Student: How does a small helical binder grip a surface where greasy strands lie beside loops carrying acidic side chains and exposed backbone? That is the problem at this site on an IrrE N-terminal-like domain-containing protein from Clostridia.

The target sequence is: MTYIREAEKIANKYNTRNPVEIAKNMDISVVYLPFDELYGMACSLGKYRLIGVNSGLDEPIQRLVIAHELGHFVLHPEGNFFFILNETMFYSKFEYQANMFAIGLCYGEEVARYDYVREIASGKIENLCKIL

The starting minibinder, 86 residues long, is: MSEIEKKIDEVIENQKKNVREKIKENPDPKLRYIILKAFFEAAVAPMSFFIKKLNFDPKLARKILDKVLEAYEEVKKELEEEEEEE

The two are predicted to dock like this:
Amino acid sequence: MTYIREAEKIANKYNTRNPVEIAKNMDISVVYLPFDELYGMACSLGKYRLIGVNSGLDEPIQRLVIAHELGHFVLHPEGNFFFILNETMFYSKFEYQANMFAIGLCYGEEVARYDYVREIASGKIENLCKIL
Amino acid sequence: MSEIEKKIDEVIENQKKNVREKIKENPDPKLRYIILKAFFEAAVAPMSFFIKKLNFDPKLARKILDKVLEAYEEVKKELEEEEEEE
């Protein structure tokens, strides 16, 4: 629930739910790259923060990938590297939390609180596009 | 050692740690090599971004690439040794 509340705080702070605009406001660079095996990645090097997203994904999936990686910067600031595989199941608590952050950011706190949404957030990231 | 080089080493160590954990979690041998390739992609991807942010220092870019390749070969060798221990 904290991760959903943090998404709402970020959306209110920047007056937008668009993850690309939020990244810009947070001084996080978003680059689109022709990955073979990745959906996306997040990396920090000192004050410099980067989200890489697979340029071959449909735009709704790209948006959710960017929101997911933003979740890592907001919820897991001590980490400096994260990535999403095209065949990844979300095994870790940190990845689940980043997914719930993405749902809260993109779809709103009310949607993110539904029980069926928690089950979808444990699955593949493209399934998040089908929540609504 | 420069502050930037220390931070690069920390990122690479965490990259190796994360890759090793994902390999352990995914016992299918085919997925091991897919994960290793994804590590290389994710480690190389920020190169042009960091080159720009660091005022285009080719010597530092060379060091970063060398460190990434060393980390890749280290994990790859670990996978090959595991396969030989059948």

Tutor: It has to cover the nonpolar groups without stranding polar ones away from water or a partner. Every structure and outcome here comes from prediction, not from measurement. Each design is compared with the incumbent, the best one so far.

Student: What does A38Y+F49L do in helix 2?

Tutor: Predicted binding is reduced. In the start, binder A38 rests against target L38, and binder F49 covers target S29 and L50. The variant cannot be placed reliably, so crowding by tyrosine and lost coverage from leucine are both only possibilities.

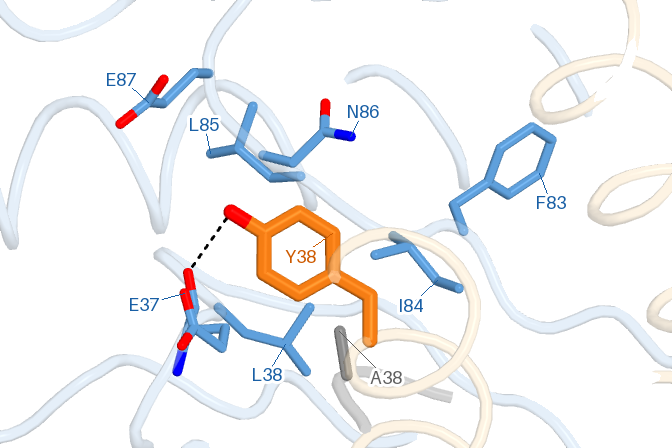
A38Y near target E37, L38 and F83, with the old side chain gray, the new one orange and target residues blue. Here and below, any dashes link polar atoms that lie close in one sampled model; a bond that most other predictions lack is treated as absent in the text.

Student: And E41F+P46I, in the same helix?

Tutor: It scores below the start. Binder E41 lies against target F35 and hydrogen-bonds to the backbone of target D36 and E37, while binder P46 meets target L50. No dependable pose emerges, but a phenylalanine side chain cannot make those hydrogen bonds.

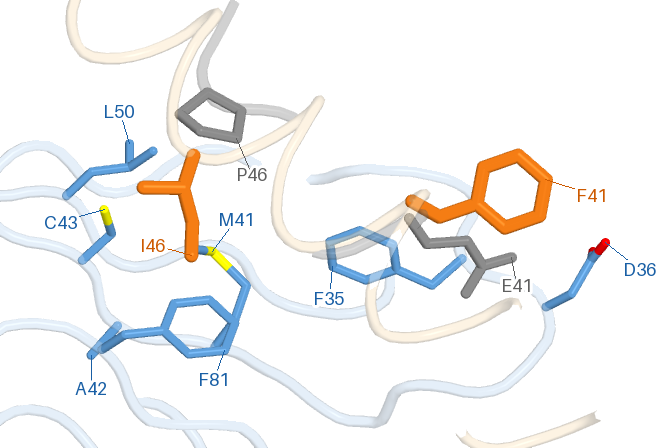
E41F+P46I overlaid on the earlier pose, near target F35, D36 and L50.

Student: How about N18I+E41Q?

Tutor: This reduces predicted binding. Binder N18, in helix 1, hydrogen-bonds to the backbone of target F81, which isoleucine's side chain cannot do. With the binding mode uncertain and binder E41 also changed, either mutation could be responsible.

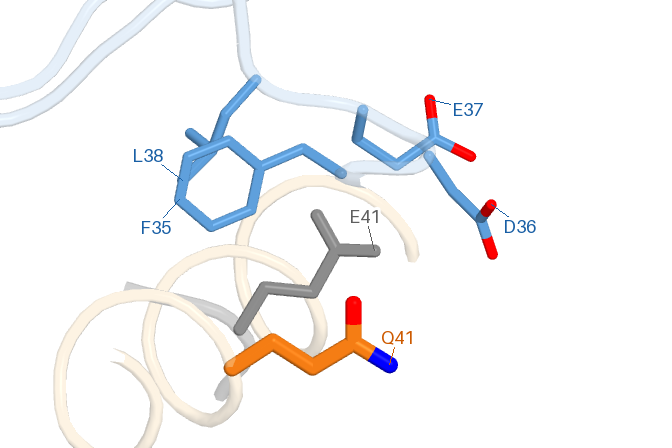
E41Q overlaid on the earlier pose, beside target F35 through L38.

Student: What about E41Q alone?

Tutor: It also scores below the start, with no trustworthy pose. Binder E41 sits near the negative target D36, so neutralizing it might look helpful. However, glutamine swaps an acceptor oxygen for a donor, and I infer that the loop's backbone NH groups prefer a carboxylate.

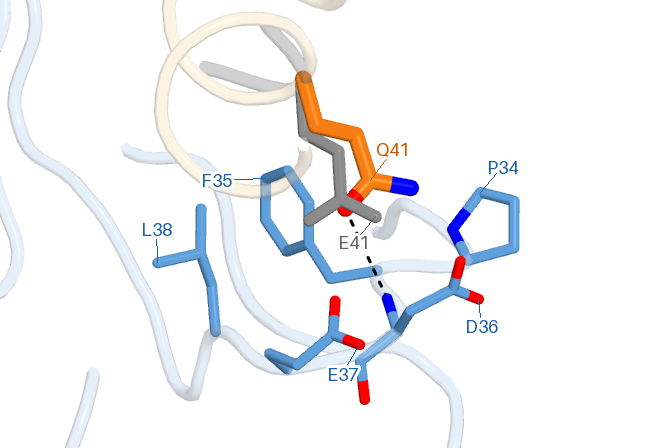
E41Q beside target F35, D36 and E37.

Student: How does K53Y fare, further along helix 2?

Tutor: Predicted binding is reduced. Binder K53 lies against target Y48, and the variant's placement is unresolved. Two aromatic rings can pack well, but lysine's flexibility or charge may suit this spot better.

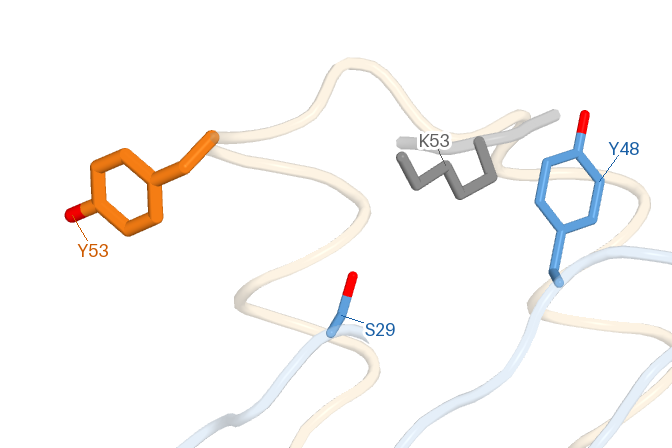
K53Y overlaid on the earlier pose, near target S29 and Y48.

Student: What happens with K7A+V19R+E41I?

Tutor: It scores below the start, which remains the incumbent. In helix 1, binder K7 contacts target L45, and binder V19 grazes target F83. Losing the carboxylate at binder position 41 is a plausible cause, but three mutations and an uncertain pose leave that open.

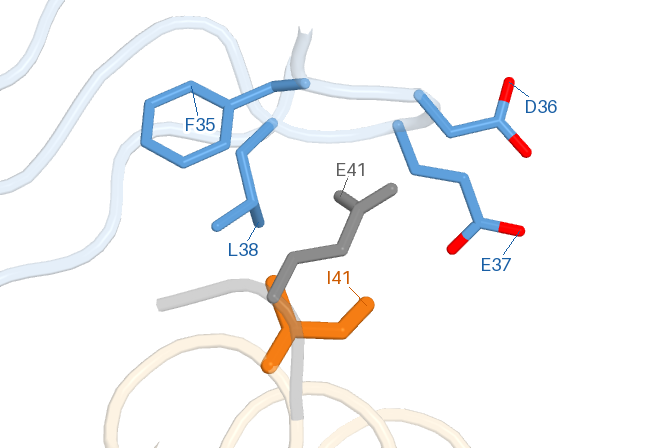
E41I beside target F35, D36, E37 and L38.

Student: And I34K+F39H+A42G, all in helix 2?

Tutor: Predicted binding is improved, and all three carry forward. Binder K34 keeps isoleucine's contact with target E37 while bringing a complementary charge. Binder H39 packs against target F83, where phenylalanine has no steady partner. Binder G42, like alanine, only brushes target L38, M41 and F81, though it may let the helix settle closer. No single mutation can take the credit.

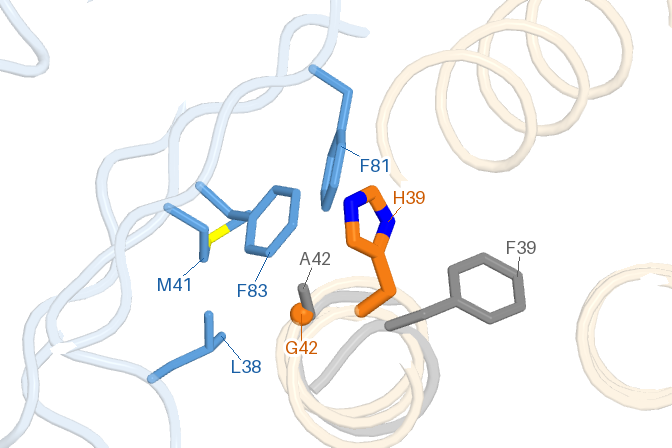
A42G and F39H near target L38, M41, F81 and F83.

Student: What does L69D do in helix 3?

Tutor: It scores below the new incumbent. Neither side chain steadily touches the target. Elsewhere, binder K34 gains a salt bridge to target E37, but binder V11 and Q15 lose target N80 and F81. Replacing leucine with a charge may disturb the binder's own helix packing.

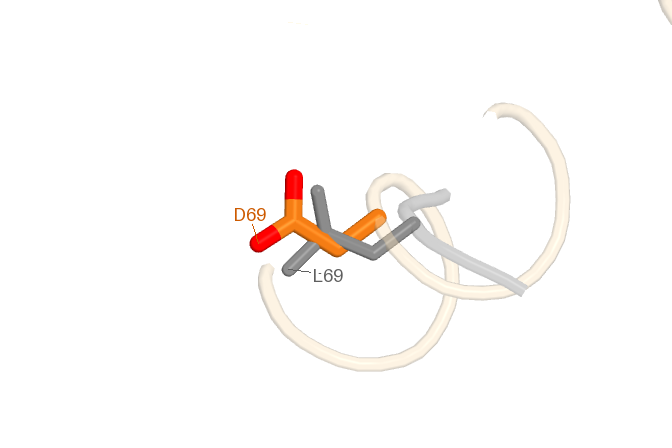
L69D, with no target residue close enough to draw.

Student: How does E41Q behave on this incumbent?

Tutor: Predicted binding is greatly reduced. Here binder E41 hydrogen-bonds to the backbone of target D36, E37 and L38, and the glutamine version finds no convincing pose. The same lone mutation loses in both backgrounds, supporting the idea that this loop favors a carboxylate.

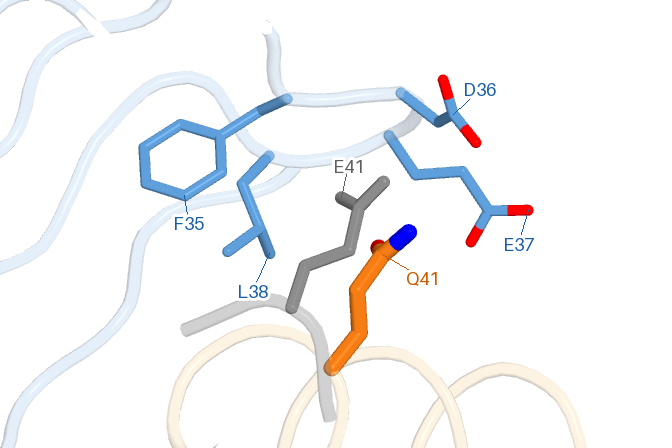
E41Q next to target D36, E37 and L38.

Student: What about K7H+K22I+A38Y?

Tutor: It scores below the incumbent, and the pose shifts. Binder H7 keeps the contact with target G46, while binder position 22 moves from target F83 to F90. Binder Y38 hydrogen-bonds to target E37 and contacts target L38, N86 and F90, but binder K34 and K37 stop packing against target E37. The large ring may gain its contacts by displacing others.

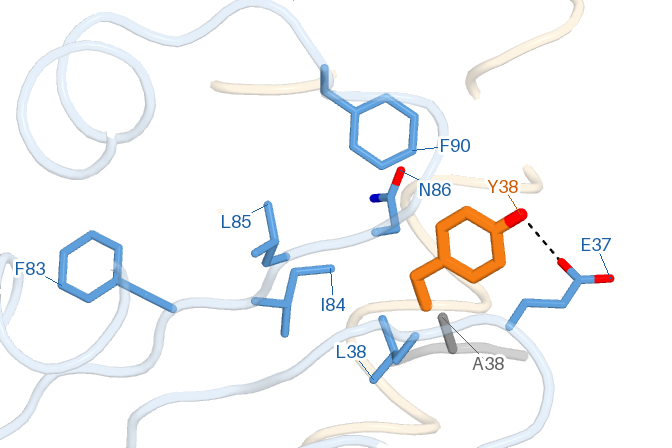
A38Y among target E37, L38, N86 and F90.

Student: And I4V+G42D?

Tutor: That scores far below the incumbent, without a reliable pose. Binder I4, in helix 1, touches target L45, and valine shortens its reach. Binder G42 faces target L38, M41 and F81, where aspartate would probably push a charge into tight, nonpolar surroundings.

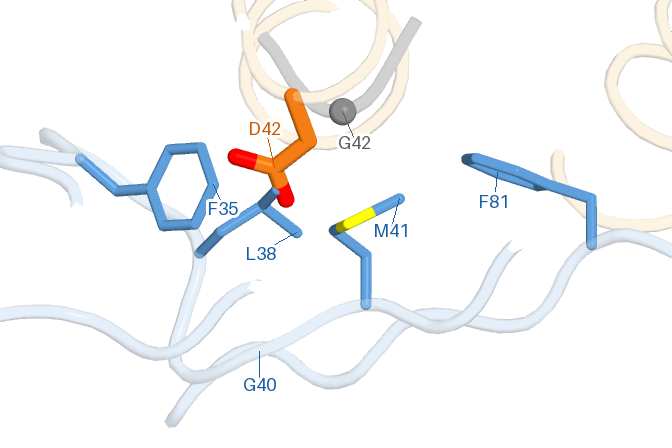
G42D overlaid on the earlier pose, near target L38, M41 and F81.

Student: What comes of I35M+K53Y?

Tutor: Predicted binding is sharply reduced. Binder I35 contacts target L85, and binder K53 contacts target Y48, but where their replacements sit is unclear. K53Y already loses by itself in the start, so methionine's share is unknown.

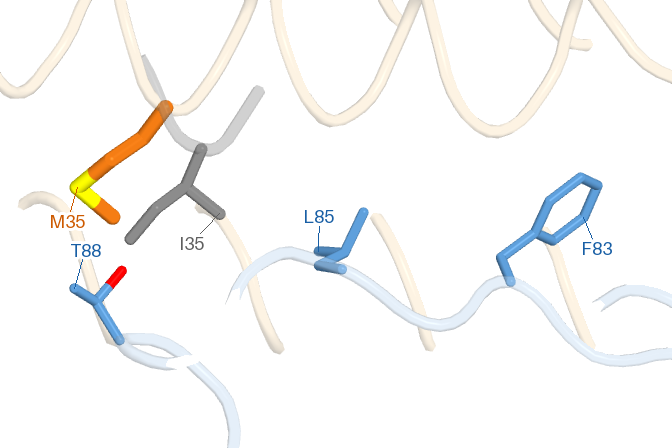
I35M near target F83, L85 and T88.

Student: How does E10L+N18V+I35S compare?

Tutor: It scores below the incumbent, in a shifted pose. Binder L10 loses a faint touch on target N80, binder V18 trades the backbone hydrogen bond to target F81 for packing against target M89, and binder S35 gives up target L85. New contacts, including binder K22 against target T88, apparently do not compensate.

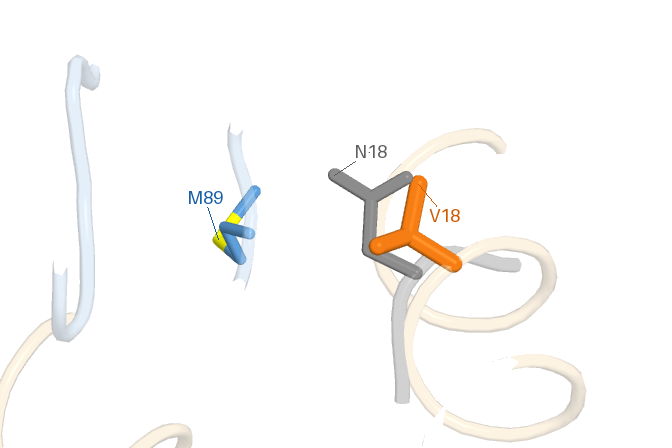
N18V near target M89, with the old binder overlaid on the new pose.

Student: What about I8L+F50I?

Tutor: Predicted binding is greatly reduced, and the pose is uncertain. Binder I8 meets target L45, while binder F50 spans target C43, L45 and Y48. Both mutations retain nonpolar character, which suggests that this strand surface also selects for shape.

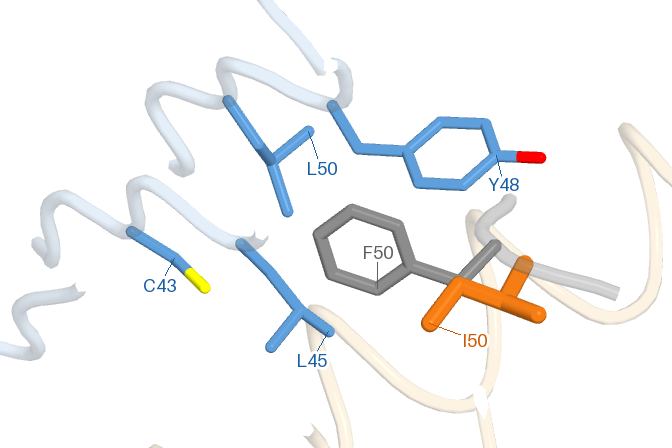
F50I near target C43, L45, Y48 and L50.

Student: And K34V+F50L?

Tutor: It scores far below the incumbent and cannot be placed with confidence. Valine removes the binder's positive charge beside target E37, and leucine removes the ring over the target's strands. Both designs lacking binder F50 fare badly, although neither isolates it.

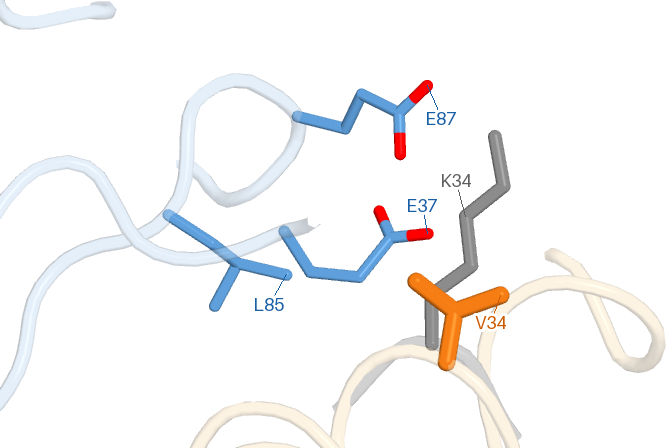
K34V overlaid on the earlier pose, near target E37, L85 and E87.

Student: What does P46A do?

Tutor: It improves predicted binding and joins the incumbent. Proline contacts target M41 and L50, whereas alanine contacts target C43. Binder F50 also gains target S44, and binder K34 forms a salt bridge with target E37. Alanine restores a backbone NH within helix 2, so a more regular helix may seat better.

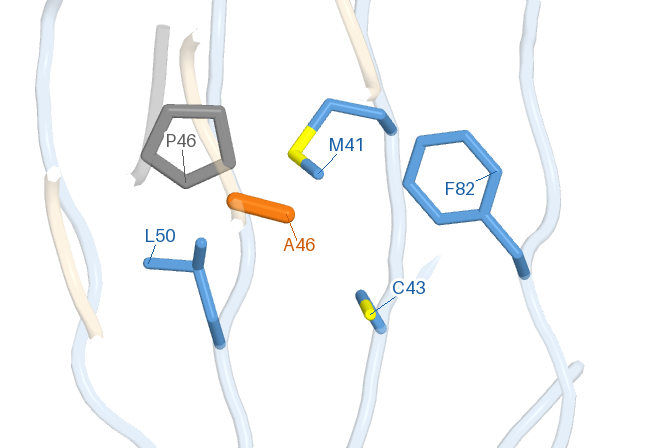
P46A near target M41, C43 and L50.

Student: How about A38G+A46E?

Tutor: Predicted binding is reduced. Binder A38 packs against target L38 and N86, while glycine only skims that region. Binder E46 keeps target C43 and reaches target F81, but binder I4 and I8 lose target L45, and binder F50 loses target Y48. A longer, charged side chain may unsettle this nonpolar patch, and glycine may loosen the helix.

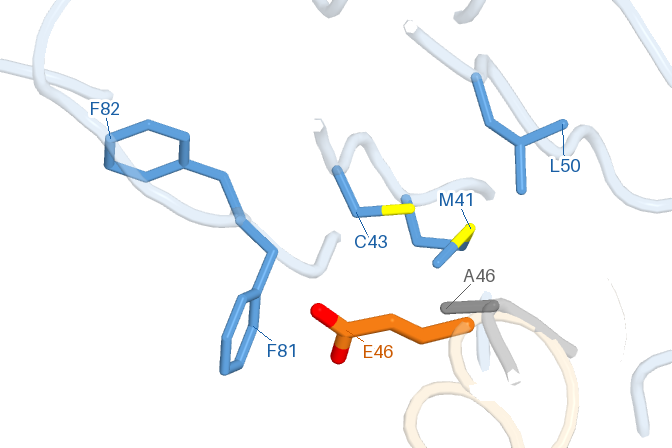
A46E near target M41, C43 and F81.

Student: What happens with K34F+A38L+E41Y?

Tutor: It scores far below the incumbent, with no credible pose. The mutations remove binder K34's salt bridges to target E37 and E87, enlarge binder A38, and take away binder E41's backbone-binding carboxylate. Bulky, largely nonpolar groups seem poor substitutes along these acidic loops.

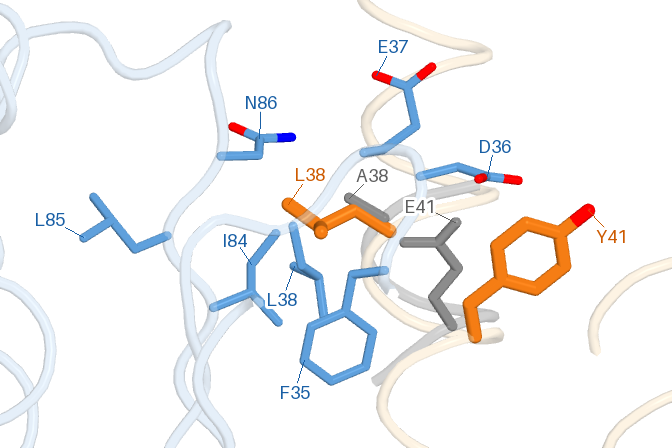
E41Y and A38L overlaid on the earlier pose, near target F35, E37, L38 and N86.

Student: And V11L+A38N?

Tutor: Predicted binding is improved, and both are kept. In helix 1, binder L11 retains target N80 and adds target C43. Binder N38 hydrogen-bonds to target E37 and the backbone of target L38, and rests against target L85. Meanwhile, binder E41 loses both its close approach to target D36's charge and its bond to target E37's backbone. Longer nonpolar reach and a compact polar amide may both help, but their contributions are not separated.

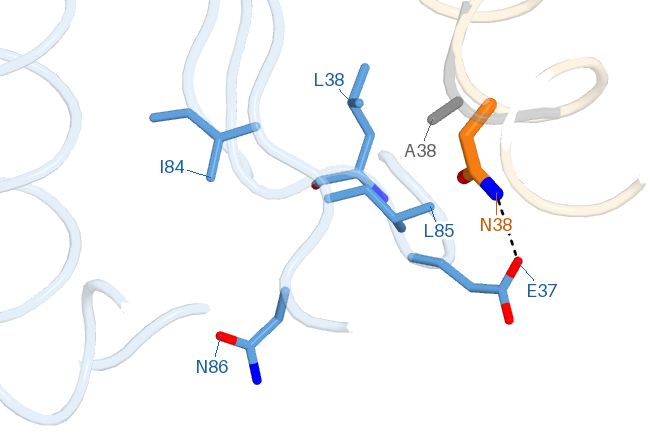
A38N near target E37, L38 and L85.

Student: Which design is best overall?

Tutor: That one, which carries V11L+I34K+A38N+F39H+A42G+P46A. It scores far above the start, and its interface is confidently predicted.

Its sequence is: MSEIEKKIDELIENQKKNVREKIKENPDPKLRYKILKNHFEGAVAAMSFFIKKLNFDPKLARKILDKVLEAYEEVKKELEEEEEEE

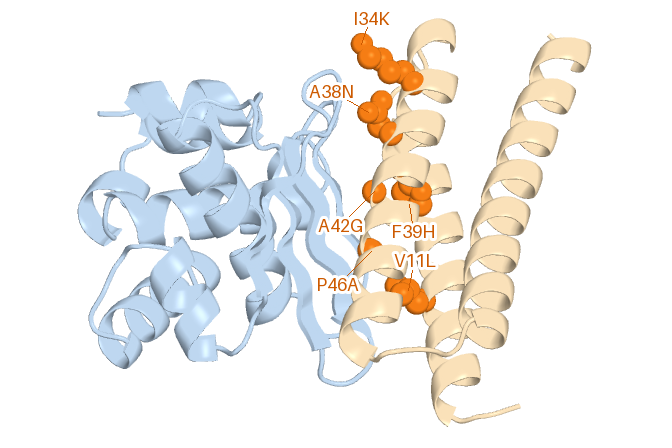
The final complex, with the target pale blue, the binder pale orange and side chains differing from the start as orange spheres.

Student: So what does this target want from a binder?

Tutor: The predictions favor shaped, nonpolar coverage of the strands. Binder I4 and I8 meet target L45, binder L11 and a small A46 meet target C43, and the rings of binder F49 and F50 spread across the patch, with binder K53 beside target Y48.

Along the loops, they favor a positive binder K34 for target E37 and E87, a compact hydrogen-bonding binder N38, and binder I35 and H39 against target F83, with a tiny residue at binder position 42. Several of these preferences rest on combined mutations. Glutamate at binder position 41 beats glutamine directly, although its only clear contact in the final model is with target F35.

They disfavor designs that replace binder E41, F50 or K53, put bulky groups at binder position 38, keep proline at 46, or add acids at binder positions 42, 46 or, away from the interface, 69.